Nanobody Design Against an Asteraceae X8 Domain-Containing Protein

The surface covered by this nanobody lay mostly on helices of its target, an X8 domain-containing protein from Asteraceae. One helix presented charged side chains at one end, followed by a mixture of hydrophobic and amide groups, while neighboring loops and helical segments completed the site.

The target sequence, possibly one domain of the full protein: MESRSLSLCFFSFLIVCSIYVEGKEWCVAQTHVSEERLIQFMNDKCLYIDCRPITWGGSCYEPNTVQNHASYAIDLNFRVNGECDPSFATIAVTDPSFRSCVYP

The starting nanobody: QVQLQESGGGLVQPGGSLRLSCAASGFTFNKYVLSWVRQAPGEGREWVSSIIISIGLKFYAKSVKGRFTIARDNVKNTLYLLMDSLKSDDTAVYYCAKLKPGISDEYDSWGQGTQVTVSS

Predicted complex (target, then binder):
């Protein structure tokens, strides 16, 4: 019995909305953004977020493409800082993880 | 003031190798993306390779992947491009360039370029 759902949202429709917020979202790179823009994003953010998974030997290193590495870093930044800038990124509702690469 | 100075170009036979260097000064080397960009006669500039200096993450255009290696020496503030298995299509002036800070796809500093000529 986990409809105490109701307990956290306090409530009514606000509670109901909170109860039904269940889908995890990710933020991933768009496919039409220049490589330089995505590379600069990683340069800016990897000073502050842990980009070791996209470096050599990391679980998200392969495939070694700008798109792959930027998409992971964008999602990590989304998780840490709550940012998903629609000029180069988009919300995903399906887990974008693959092989050894787990998107947070 | 930012300065980038390329060197190491020259004439080489197909299948040969060259190492390009780019001496950098006037900025904190470890904070930036540095790139190699080339321009063949009568053509636009073509991105070749980039490195995120701080974390050593390296990227290559499809046309050079597997043949070219970008590298850096943080002590000497020098960027390198190791070019192997050179083809006539690689003939161009090669520029070292610094990517503009922030969310940008523009370069804010360029070297003067070094000529690479691959001819049989």
């Amino acid at each position: 019995m986990e409809s105490r759902s109701l307990s956290l949202c306090f409530f009514s429709f606000l509670i109901v909305c909170s109860i039904y917020v269940e889908g995890k979202e990710w933020c991933v790179a768009q496919t039409h953004v220049s490589e330089e823009r995505l590379i600069q994003f990683m340069n800016d953010k990897c000073l502050y977020i842990d980009c070791r998974p996209i470096t050599w030997g990391g679980s998200c290193y392969e495939p070694n493409t700008v798109q792959n590495h930027a998409s992971y870093a964008i999602d990590l930044n989304f998780r840490v800082n709550g940012e998903c800038d629609p000029s180069f990124a988009t919300i995903a509702v399906t887990d974008p993880s693959f092989r050894s690469c787990v998107y947070p | 003031q930012v300065q980038l100075q390329e060197s190491g170009g020259g004439l080489v036979q197909p299948g040969g190798s060259l190492r390009l260097s780019c001496a950098a000064s006037g900025f904190t080397f470890n904070k930036y993306v540095l790139s190699w960009v080339r321009q063949a006669p009568g053509e636009g500039r073509e991105w070749v390779s980039s490195i995120i200096i701080s974390i050593g993450l390296k990227f290559y255009a499809k046309s050079v992947k597997g043949r070219f290696t970008i590298a850096r020496d943080n002590v000497k503030n020098t960027l390198y491009l190791l070019m192997d298995s050179l083809k006539s299509d690689d003939t161009a002036v090669y520029y070292c360039a610094k990517l503009k800070p922030g969310i940008s796809d523009e370069y804010d500093s360029w070297g003067q370029g070094t000529q690479v000529t691959v001819s049989s």

All structures and binding outcomes described here were predicted by computation, and none was measured. Residues are numbered sequentially along each chain, without an antibody numbering scheme. Each trial changed the best nanobody so far, called the template, and was compared with it.

Trial 1. Binder Ile55 in CDR2 was changed to Leu, and Asp105 in CDR3 to Asn. Ile55 had rested against target Cys46 and Thr55, while Asp105 had hydrogen-bonded to target Ser34 and touched Glu36 and Arg37. The result was a large predicted loss, and the template was kept. Leu55 retained both partners, but Asn105 held only the Ser34 bond, and contacts elsewhere with target Glu36, Asn64 and His69 disappeared. Removing a negative charge beside Arg37 may have mattered, although the two changes were not separated.

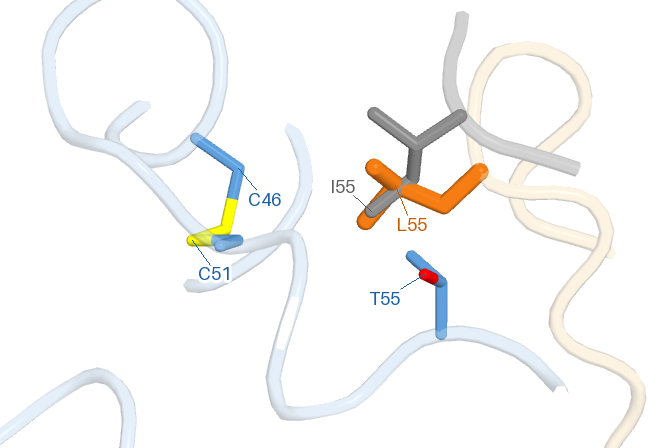
Ile55 to Leu, with the old side chain gray, the new one orange, and target Cys46, Cys51 and Thr55 blue. Here and below, any dashes link polar atoms that lie close in one sampled model; the text counts only contacts that most of the models share.

Trial 2. In the binder's CDR3, Pro101 and Ile103 were both changed to Ser. The proline had grazed target Gln40, and the isoleucine had lain against target Arg37 and Phe88. Computed binding went down sharply, so the pair was dropped. The variant could not be placed reliably on the target, leaving its contacts unknown. Two small polar residues, one replacing a rigid proline, may have loosened the loop.

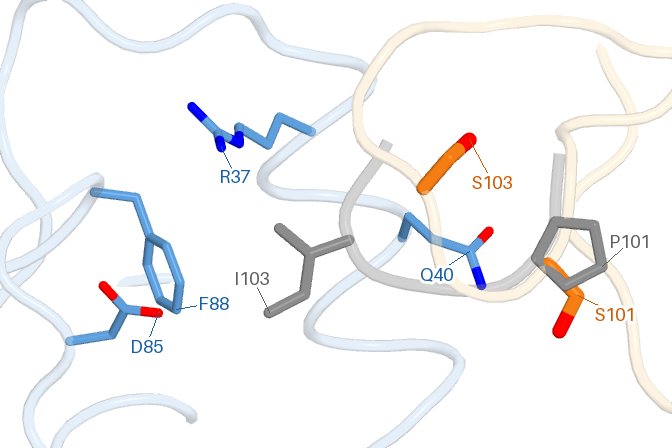
Pro101 to Ser and Ile103 to Ser, overlaid on the template's pose near target Arg37, Gln40, Asp85 and Phe88.

Trial 3. Binder Ser54 in CDR2, which had only brushed target Asn43 and Leu47, was changed to Arg. This was predicted to boost binding, and the variant became the template. Arg54 lay against target Leu47 and hydrogen-bonded to the backbone of Cys46. Its reach probably explained the gain, since arginine offers both a long hydrocarbon stem for packing and a tip rich in hydrogen-bond donors.

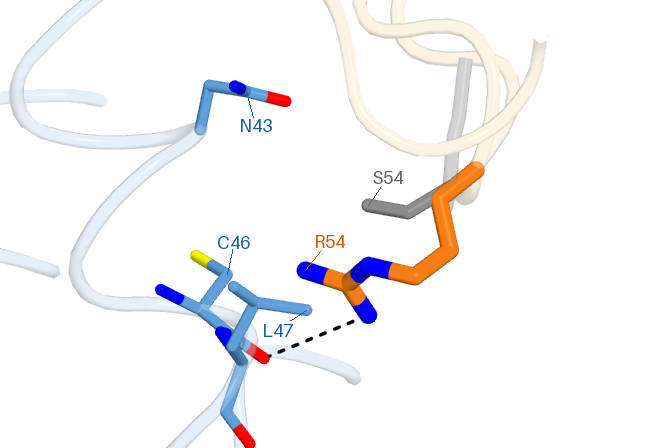
Ser54 to Arg beside target Asn43, Cys46 and Leu47.

Trial 4. Binder Ile52 in CDR2, which had contacted target Ile39, Met42 and Asn43, was changed to Val. The change was computed to be unfavorable and was not kept. Val52 reached only Asn43, and a new backbone hydrogen bond from binder Lys100 to target Gln40 did not compensate. Valine is one carbon smaller, apparently too short to cover this hydrophobic part of the helix.

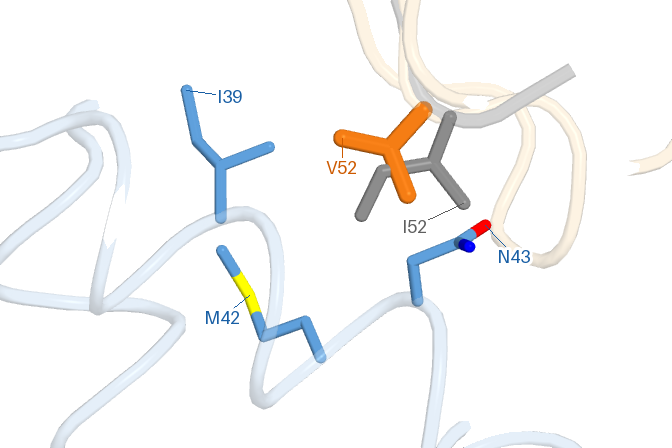
Ile52 to Val beside target Ile39, Met42 and Asn43.

Trial 5. Binder Ile103, the CDR3 residue against target Arg37 and Phe88, was changed to Leu. The swap was predicted to be harmless, and the template stayed as it was. Leu103 still touched target Phe88 but exchanged Arg37 for Phe41. The two isomers seemed to serve equally well, suggesting that the exact packing here mattered little.

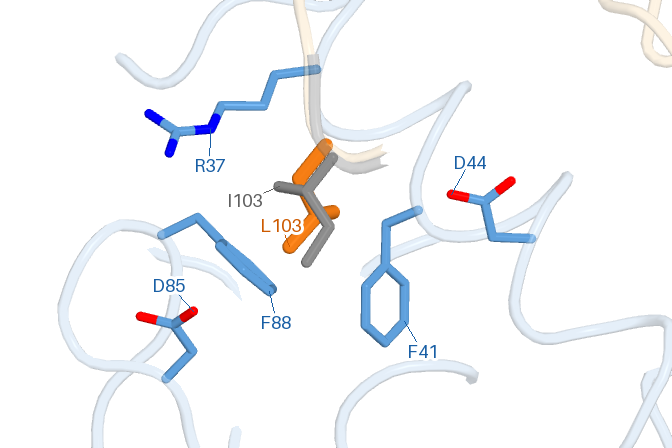
Ile103 to Leu near target Arg37, Phe41 and Phe88.

Trial 6. In the binder's CDR2, Ile52 was changed to Met and Phe59 to Trp. Both had touched target Ile39 and Met42, with Ile52 also meeting Asn43 and Phe59 meeting Thr65, Val66 and His69. The pair gave a predicted gain and was carried forward. Trp59 covered the same patch and now hydrogen-bonded to His69, which binder Leu57 no longer touched. Met52 kept target Met42 and Asn43. The indole plausibly added a polar bond while preserving aromatic packing, but neither change was tested alone.

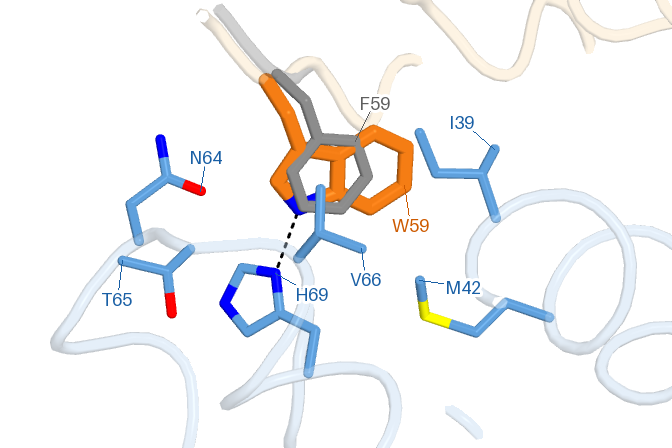
Phe59 to Trp among target Ile39, Met42, Thr65, Val66 and His69.

Trial 7. Binder Lys58 in CDR2 was changed to Asn, and Lys100 in CDR3 to Tyr. The lysines had made only glancing contact with target Asn64 and Gln40, respectively. Computed binding was about the same, and neither change was adopted. Both replacements remained peripheral, which probably explained the tolerance. Nearby, binder Trp59 reached target Asn64 and the binder's Gly102 backbone bonded to target Gln40, while binder Ile103 left target Phe88.

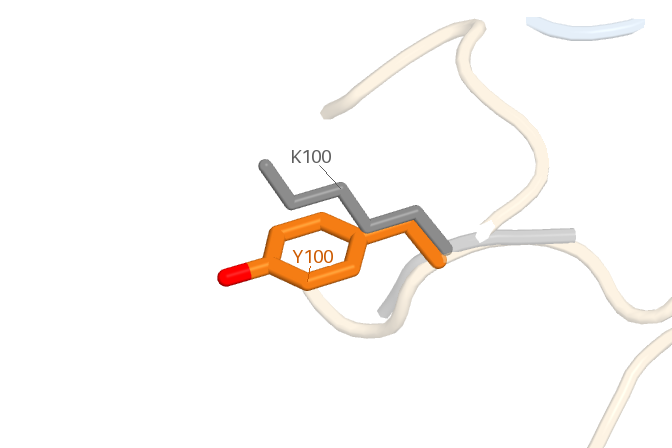
Lys100 to Tyr, with no target residue close enough to be drawn.

Trial 8. Binder Trp59 was changed to Met, and Ile103 to Trp. Trp59 had covered target Ile39, Met42, Thr65 and Val66 and bonded to His69, while Ile103 had touched target Arg37 and Phe88. The pair was predicted to diminish binding greatly and was discarded. Met59 lost Thr65 and the His69 bond, whereas Trp103 added target Phe41. A thin, flexible methionine was probably a poor substitute for the indole, although bulk at binder position 103 may also have contributed.

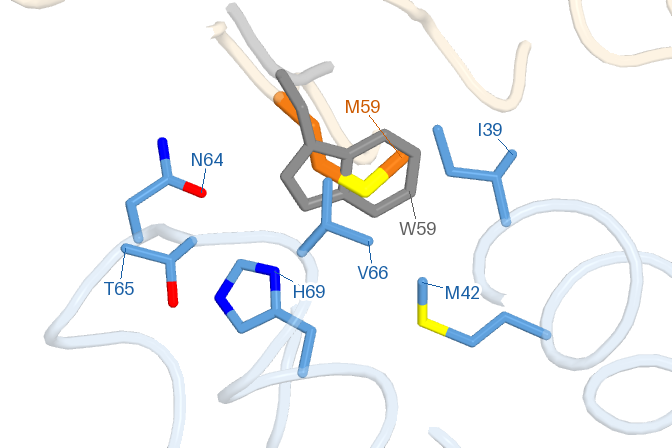
Trp59 to Met among target Ile39, Met42, Thr65, Val66 and His69.

Trial 9. Binder Met52 in CDR2 and Ser104 in CDR3 were each changed to Thr. Met52 had sat against target Met42 and Asn43, and Ser104 had skimmed target Glu36, Arg37 and Gln40. Computed binding went down, leaving the template in place. Thr52 lost Met42 and Thr104 stayed marginal, though binder Ile55 gained target Cys46 and Leu47. As with valine, a short side chain at position 52 was the likelier cause.

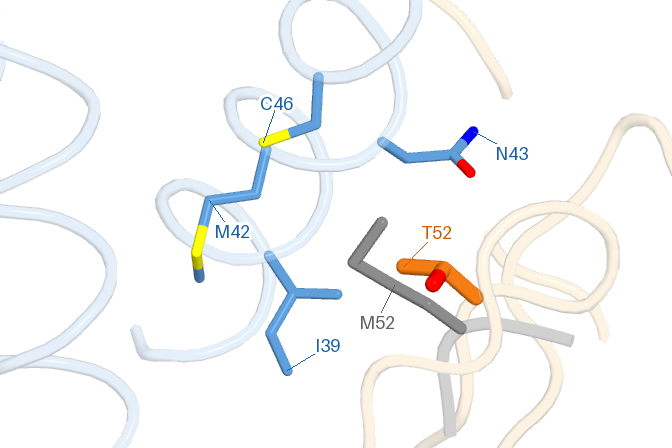
Met52 to Thr beside target Ile39, Met42, Asn43 and Cys46.

Trial 10. Binder Lys58 in CDR2, in faint contact with target Asn64, was changed to Pro. The change was computed to be neutral and was not retained. Pro58 was just as loosely associated with Asn64, and binder Ile103 again lost target Phe88 without evident cost. The lysine side chain therefore seemed to contribute little.

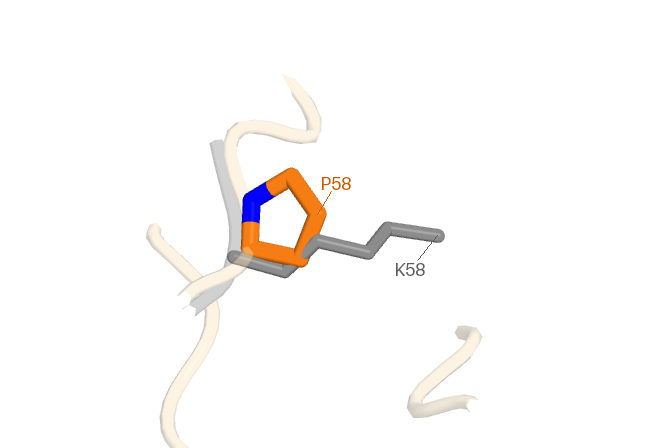
Lys58 to Pro, with no target residue near enough to be shown.

Trial 11. Binder Arg54 was changed to Tyr, and Ile103 to His. In this template, Arg54 had leaned on target Leu47, and Ile103 on target Arg37 and Phe88. The combination was predicted to be very harmful and was set aside. Tyr54 still met Leu47, while His103 exchanged its packing for a backbone hydrogen bond to Arg37. A rigid ring may have replaced arginine's flexible, charged side chain poorly, but the contacts did not explain the size of the loss or assign it to either change.

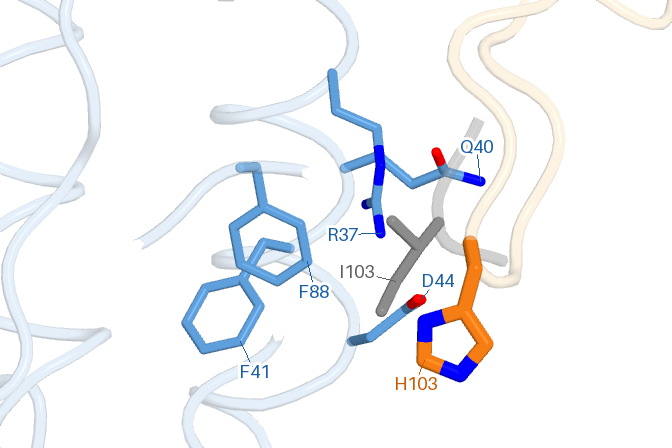
Ile103 to His near target Arg37, Gln40, Phe41 and Phe88.

Trial 12. In the binder's CDR3, Leu99 and Lys100 were both changed to Asn. Leu99 had lain along target Glu36 and Gln40, and Lys100 had scarcely reached Gln40. A large predicted loss followed, and the template stood. Both asparagines hydrogen-bonded to Gln40, Asn100 through its backbone, and Asn99 touched target Asn43 instead of Glu36. Among other shifts, binder Arg54 lost target Leu47. The new bonds probably could not replace leucine's nonpolar packing, since polar groups must give up water to form them.

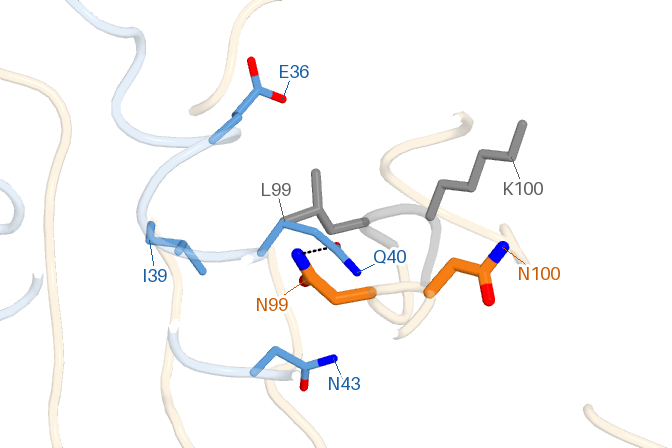
Leu99 to Asn and Lys100 to Asn beside target Glu36, Ile39, Gln40 and Asn43.

Trial 13. Binder Gly56 in CDR2 was changed to Asp, and Ile103 in CDR3 to Pro. Gly56 had lacked any consistent partner, while Ile103 had touched target Arg37 and Phe88. Computed binding went up, and both changes entered the template. Asp56 found no stable contact, and Pro103 only grazed Arg37. Elsewhere, binder Arg54 bonded to the target's Asn43 backbone, binder Ile55 met target Thr55, and the binder's Lys58 backbone bonded to target Asn64, while binder Lys31 lost its bond to Asn43. The benefit may have come indirectly through loop shape, from either change or both.

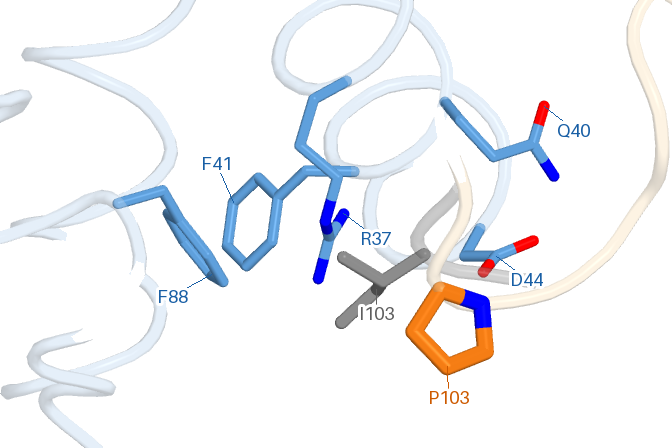
Ile103 to Pro near target Arg37, Gln40, Phe41 and Phe88.

Trial 14. Binder Leu99 in CDR3, now against target Glu36, Ile39 and Gln40, was changed to Phe. Computed binding held roughly level, so leucine stayed. Phe99 kept all three partners. Among several rearrangements, binder framework Arg45 formed a salt bridge with target Glu36, while binder Met52 and Arg54 lost their contacts with target Asn43. The position appeared to accept either an aliphatic or an aromatic hydrophobic group.

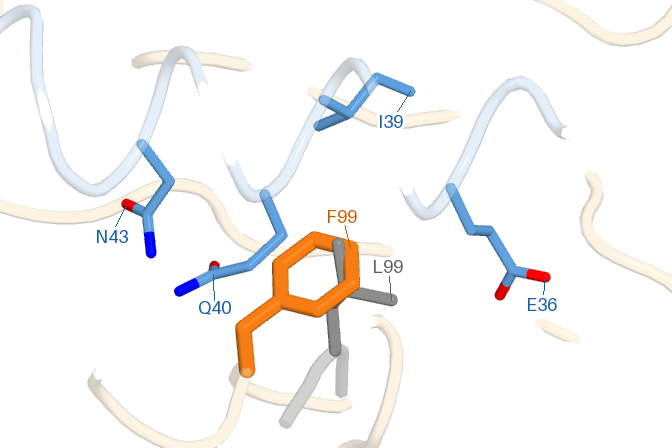
Leu99 to Phe beside target Glu36, Ile39, Gln40 and Asn43.

Trial 15. Binder Tyr32 in CDR1, which had no lasting contact with the target, was changed to Thr. This was predicted to be harmless but was not carried forward. Thr32 likewise found no partner, and binder Arg54 moved its hydrogen bond from the backbone of target Asn43 to that of Cys46. The side chain at position 32 probably lay outside the working interface.

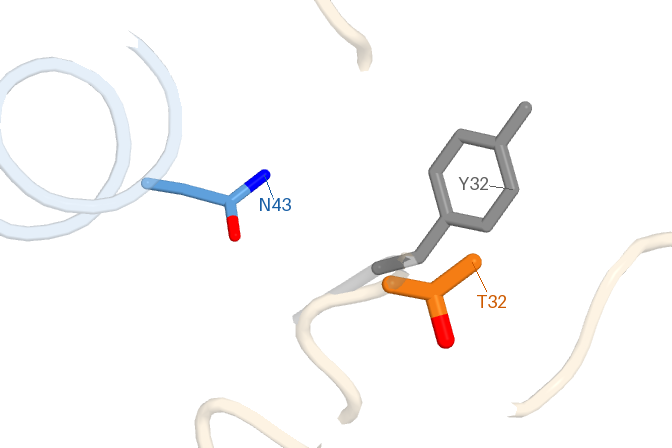
Tyr32 to Thr, shown with target Asn43.

Trial 16. Binder Tyr32 was changed to Trp, and Trp59 to Arg. Tyr32 had no regular partner, whereas Trp59 had bonded to target His69 and covered Ile39, Met42, Thr65 and Val66. The pair was computed to be strongly unfavorable and was rejected. No dependable bound arrangement emerged, so new contacts could not be read. Placing a charge on a largely hydrophobic patch was the likelier cause, although a bulky Trp32 could not be excluded.

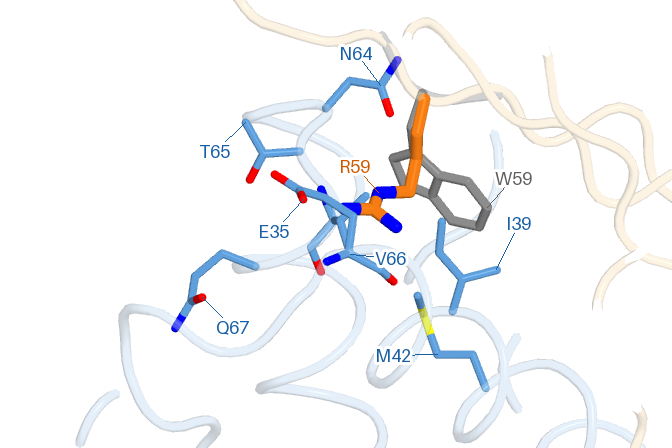
Trp59 to Arg, overlaid on the template's pose near target Ile39, Met42, Thr65 and Val66.

Trial 17. Binder Arg54 in CDR2 was changed to Leu, and Gly102 in CDR3 to Lys. Arg54 had bonded to the target's Asn43 backbone and touched Leu47, while Gly102 had brushed target Gln40. The changes were predicted to diminish binding and were not kept. Leu54 contacted target Asn43, Cys46 and Leu47 without a hydrogen bond. The Lys102 backbone bonded to Gln40, but binder Asp105 lost its bond to target Ser34. Extra packing may not have replaced arginine's polar tip, or losing glycine may have strained CDR3.

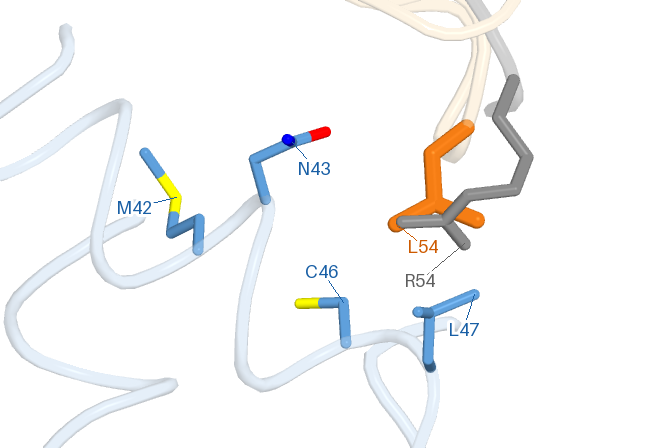
Arg54 to Leu beside target Met42, Asn43, Cys46 and Leu47.

Trial 18. Binder Met52 was changed back to Ile, and Arg54 to Gly. Met52 had touched target Met42 and Asn43, and Arg54 had engaged target Leu47 and the Asn43 backbone. The outcome was a predicted loss, and the template was unchanged. Ile52 added target Ile39, but Gly54 held no partner, and neighboring CDR2 contacts with target Thr55, Tyr61 and Asn64 were lost. Removal of the arginine probably dominated, in keeping with trial 3.

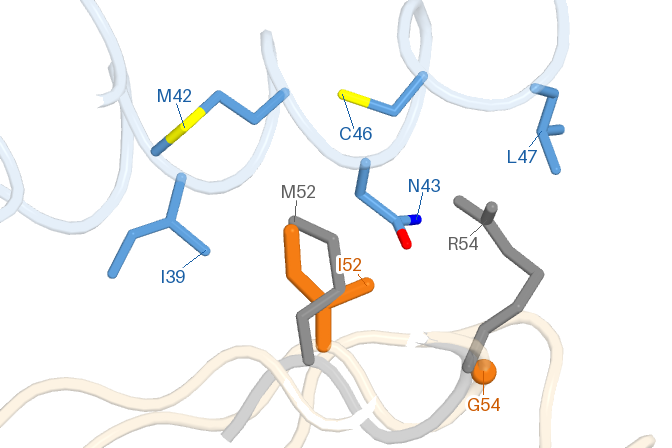
Met52 to Ile and Arg54 to Gly along target Ile39, Met42, Asn43, Cys46 and Leu47.

Trial 19. Binder Lys58 was changed to Ser, and Asp105 to Phe. The Lys58 backbone had bonded to target Asn64, while Asp105 had bonded to target Ser34 and touched Glu36 and Arg37. The pair was predicted to be harmful and was dropped. Ser58 only grazed Asn64, and Phe105 kept Glu36 alone. Binder Trp47 and Leu99 also lost target Val66 and Glu36, respectively. Because position 58 had tolerated other residues, loss of the aspartate was the more plausible cause.

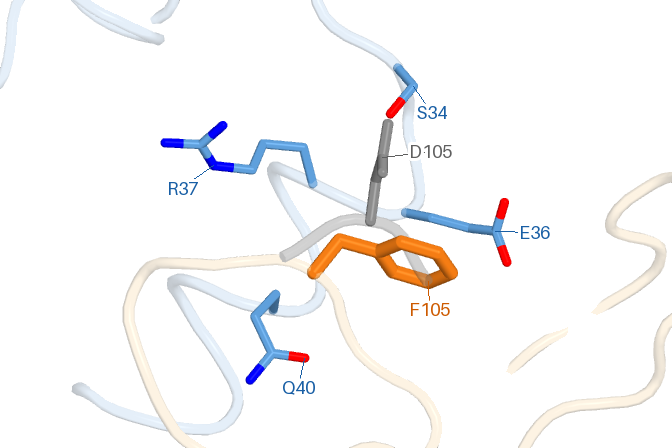
Asp105 to Phe beside target Ser34, Glu36, Arg37 and Gln40.

The best design overall was the template from trial 13: QVQLQESGGGLVQPGGSLRLSCAASGFTFNKYVLSWVRQAPGEGREWVSSIMIRIDLKWYAKSVKGRFTIARDNVKNTLYLLMDSLKSDDTAVYYCAKLKPGPSDEYDSWGQGTQVTVSS

It carried Ile52 to Met, Ser54 to Arg, Gly56 to Asp, Phe59 to Trp and Ile103 to Pro. Together they gave a large predicted gain over the start, with a confidently modelled interface.

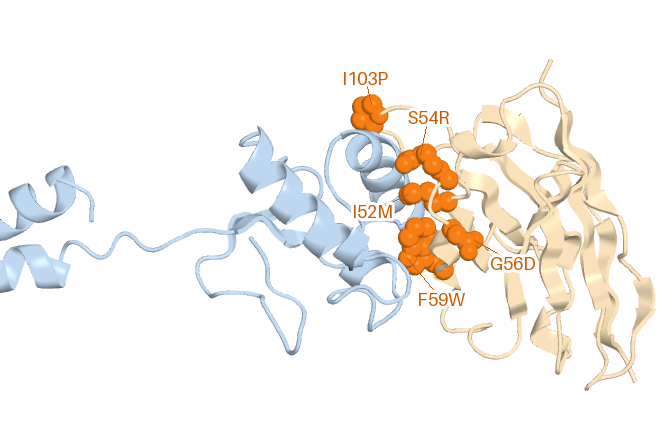
The final complex, with the target pale blue, the binder pale orange, and side chains that differ from the start as orange spheres.

Against this target, the predictions favored a binder whose CDR2 covered the hydrophobic patch around target Ile39, Met42 and Val66. That meant an aromatic residue at binder position 59, where Trp could also bond to target His69, and a hydrophobic residue at 52 long enough to reach target Met42. Arg at binder position 54, lying on target Leu47 within reach of the helix backbone, was the only change predicted to be helpful on its own. In CDR3, the predictions favored Leu or Phe at 99 and Asp at 105, the latter beside target Ser34 and Arg37. Binder Asp56 and Pro103 were supported only as a pair. Binder Val33, Trp47, Leu57, Lys65 and Tyr107 also carried contacts but were never varied, while positions 32, 58 and 100 tolerated some substitution.

The predictions argued against shortening binder residue 52. With less certainty, because the changes came in pairs, they also disfavored replacing Arg54 or Asp105, removing the aromatic ring at 59, making 99 polar, and putting serines at both 101 and 103.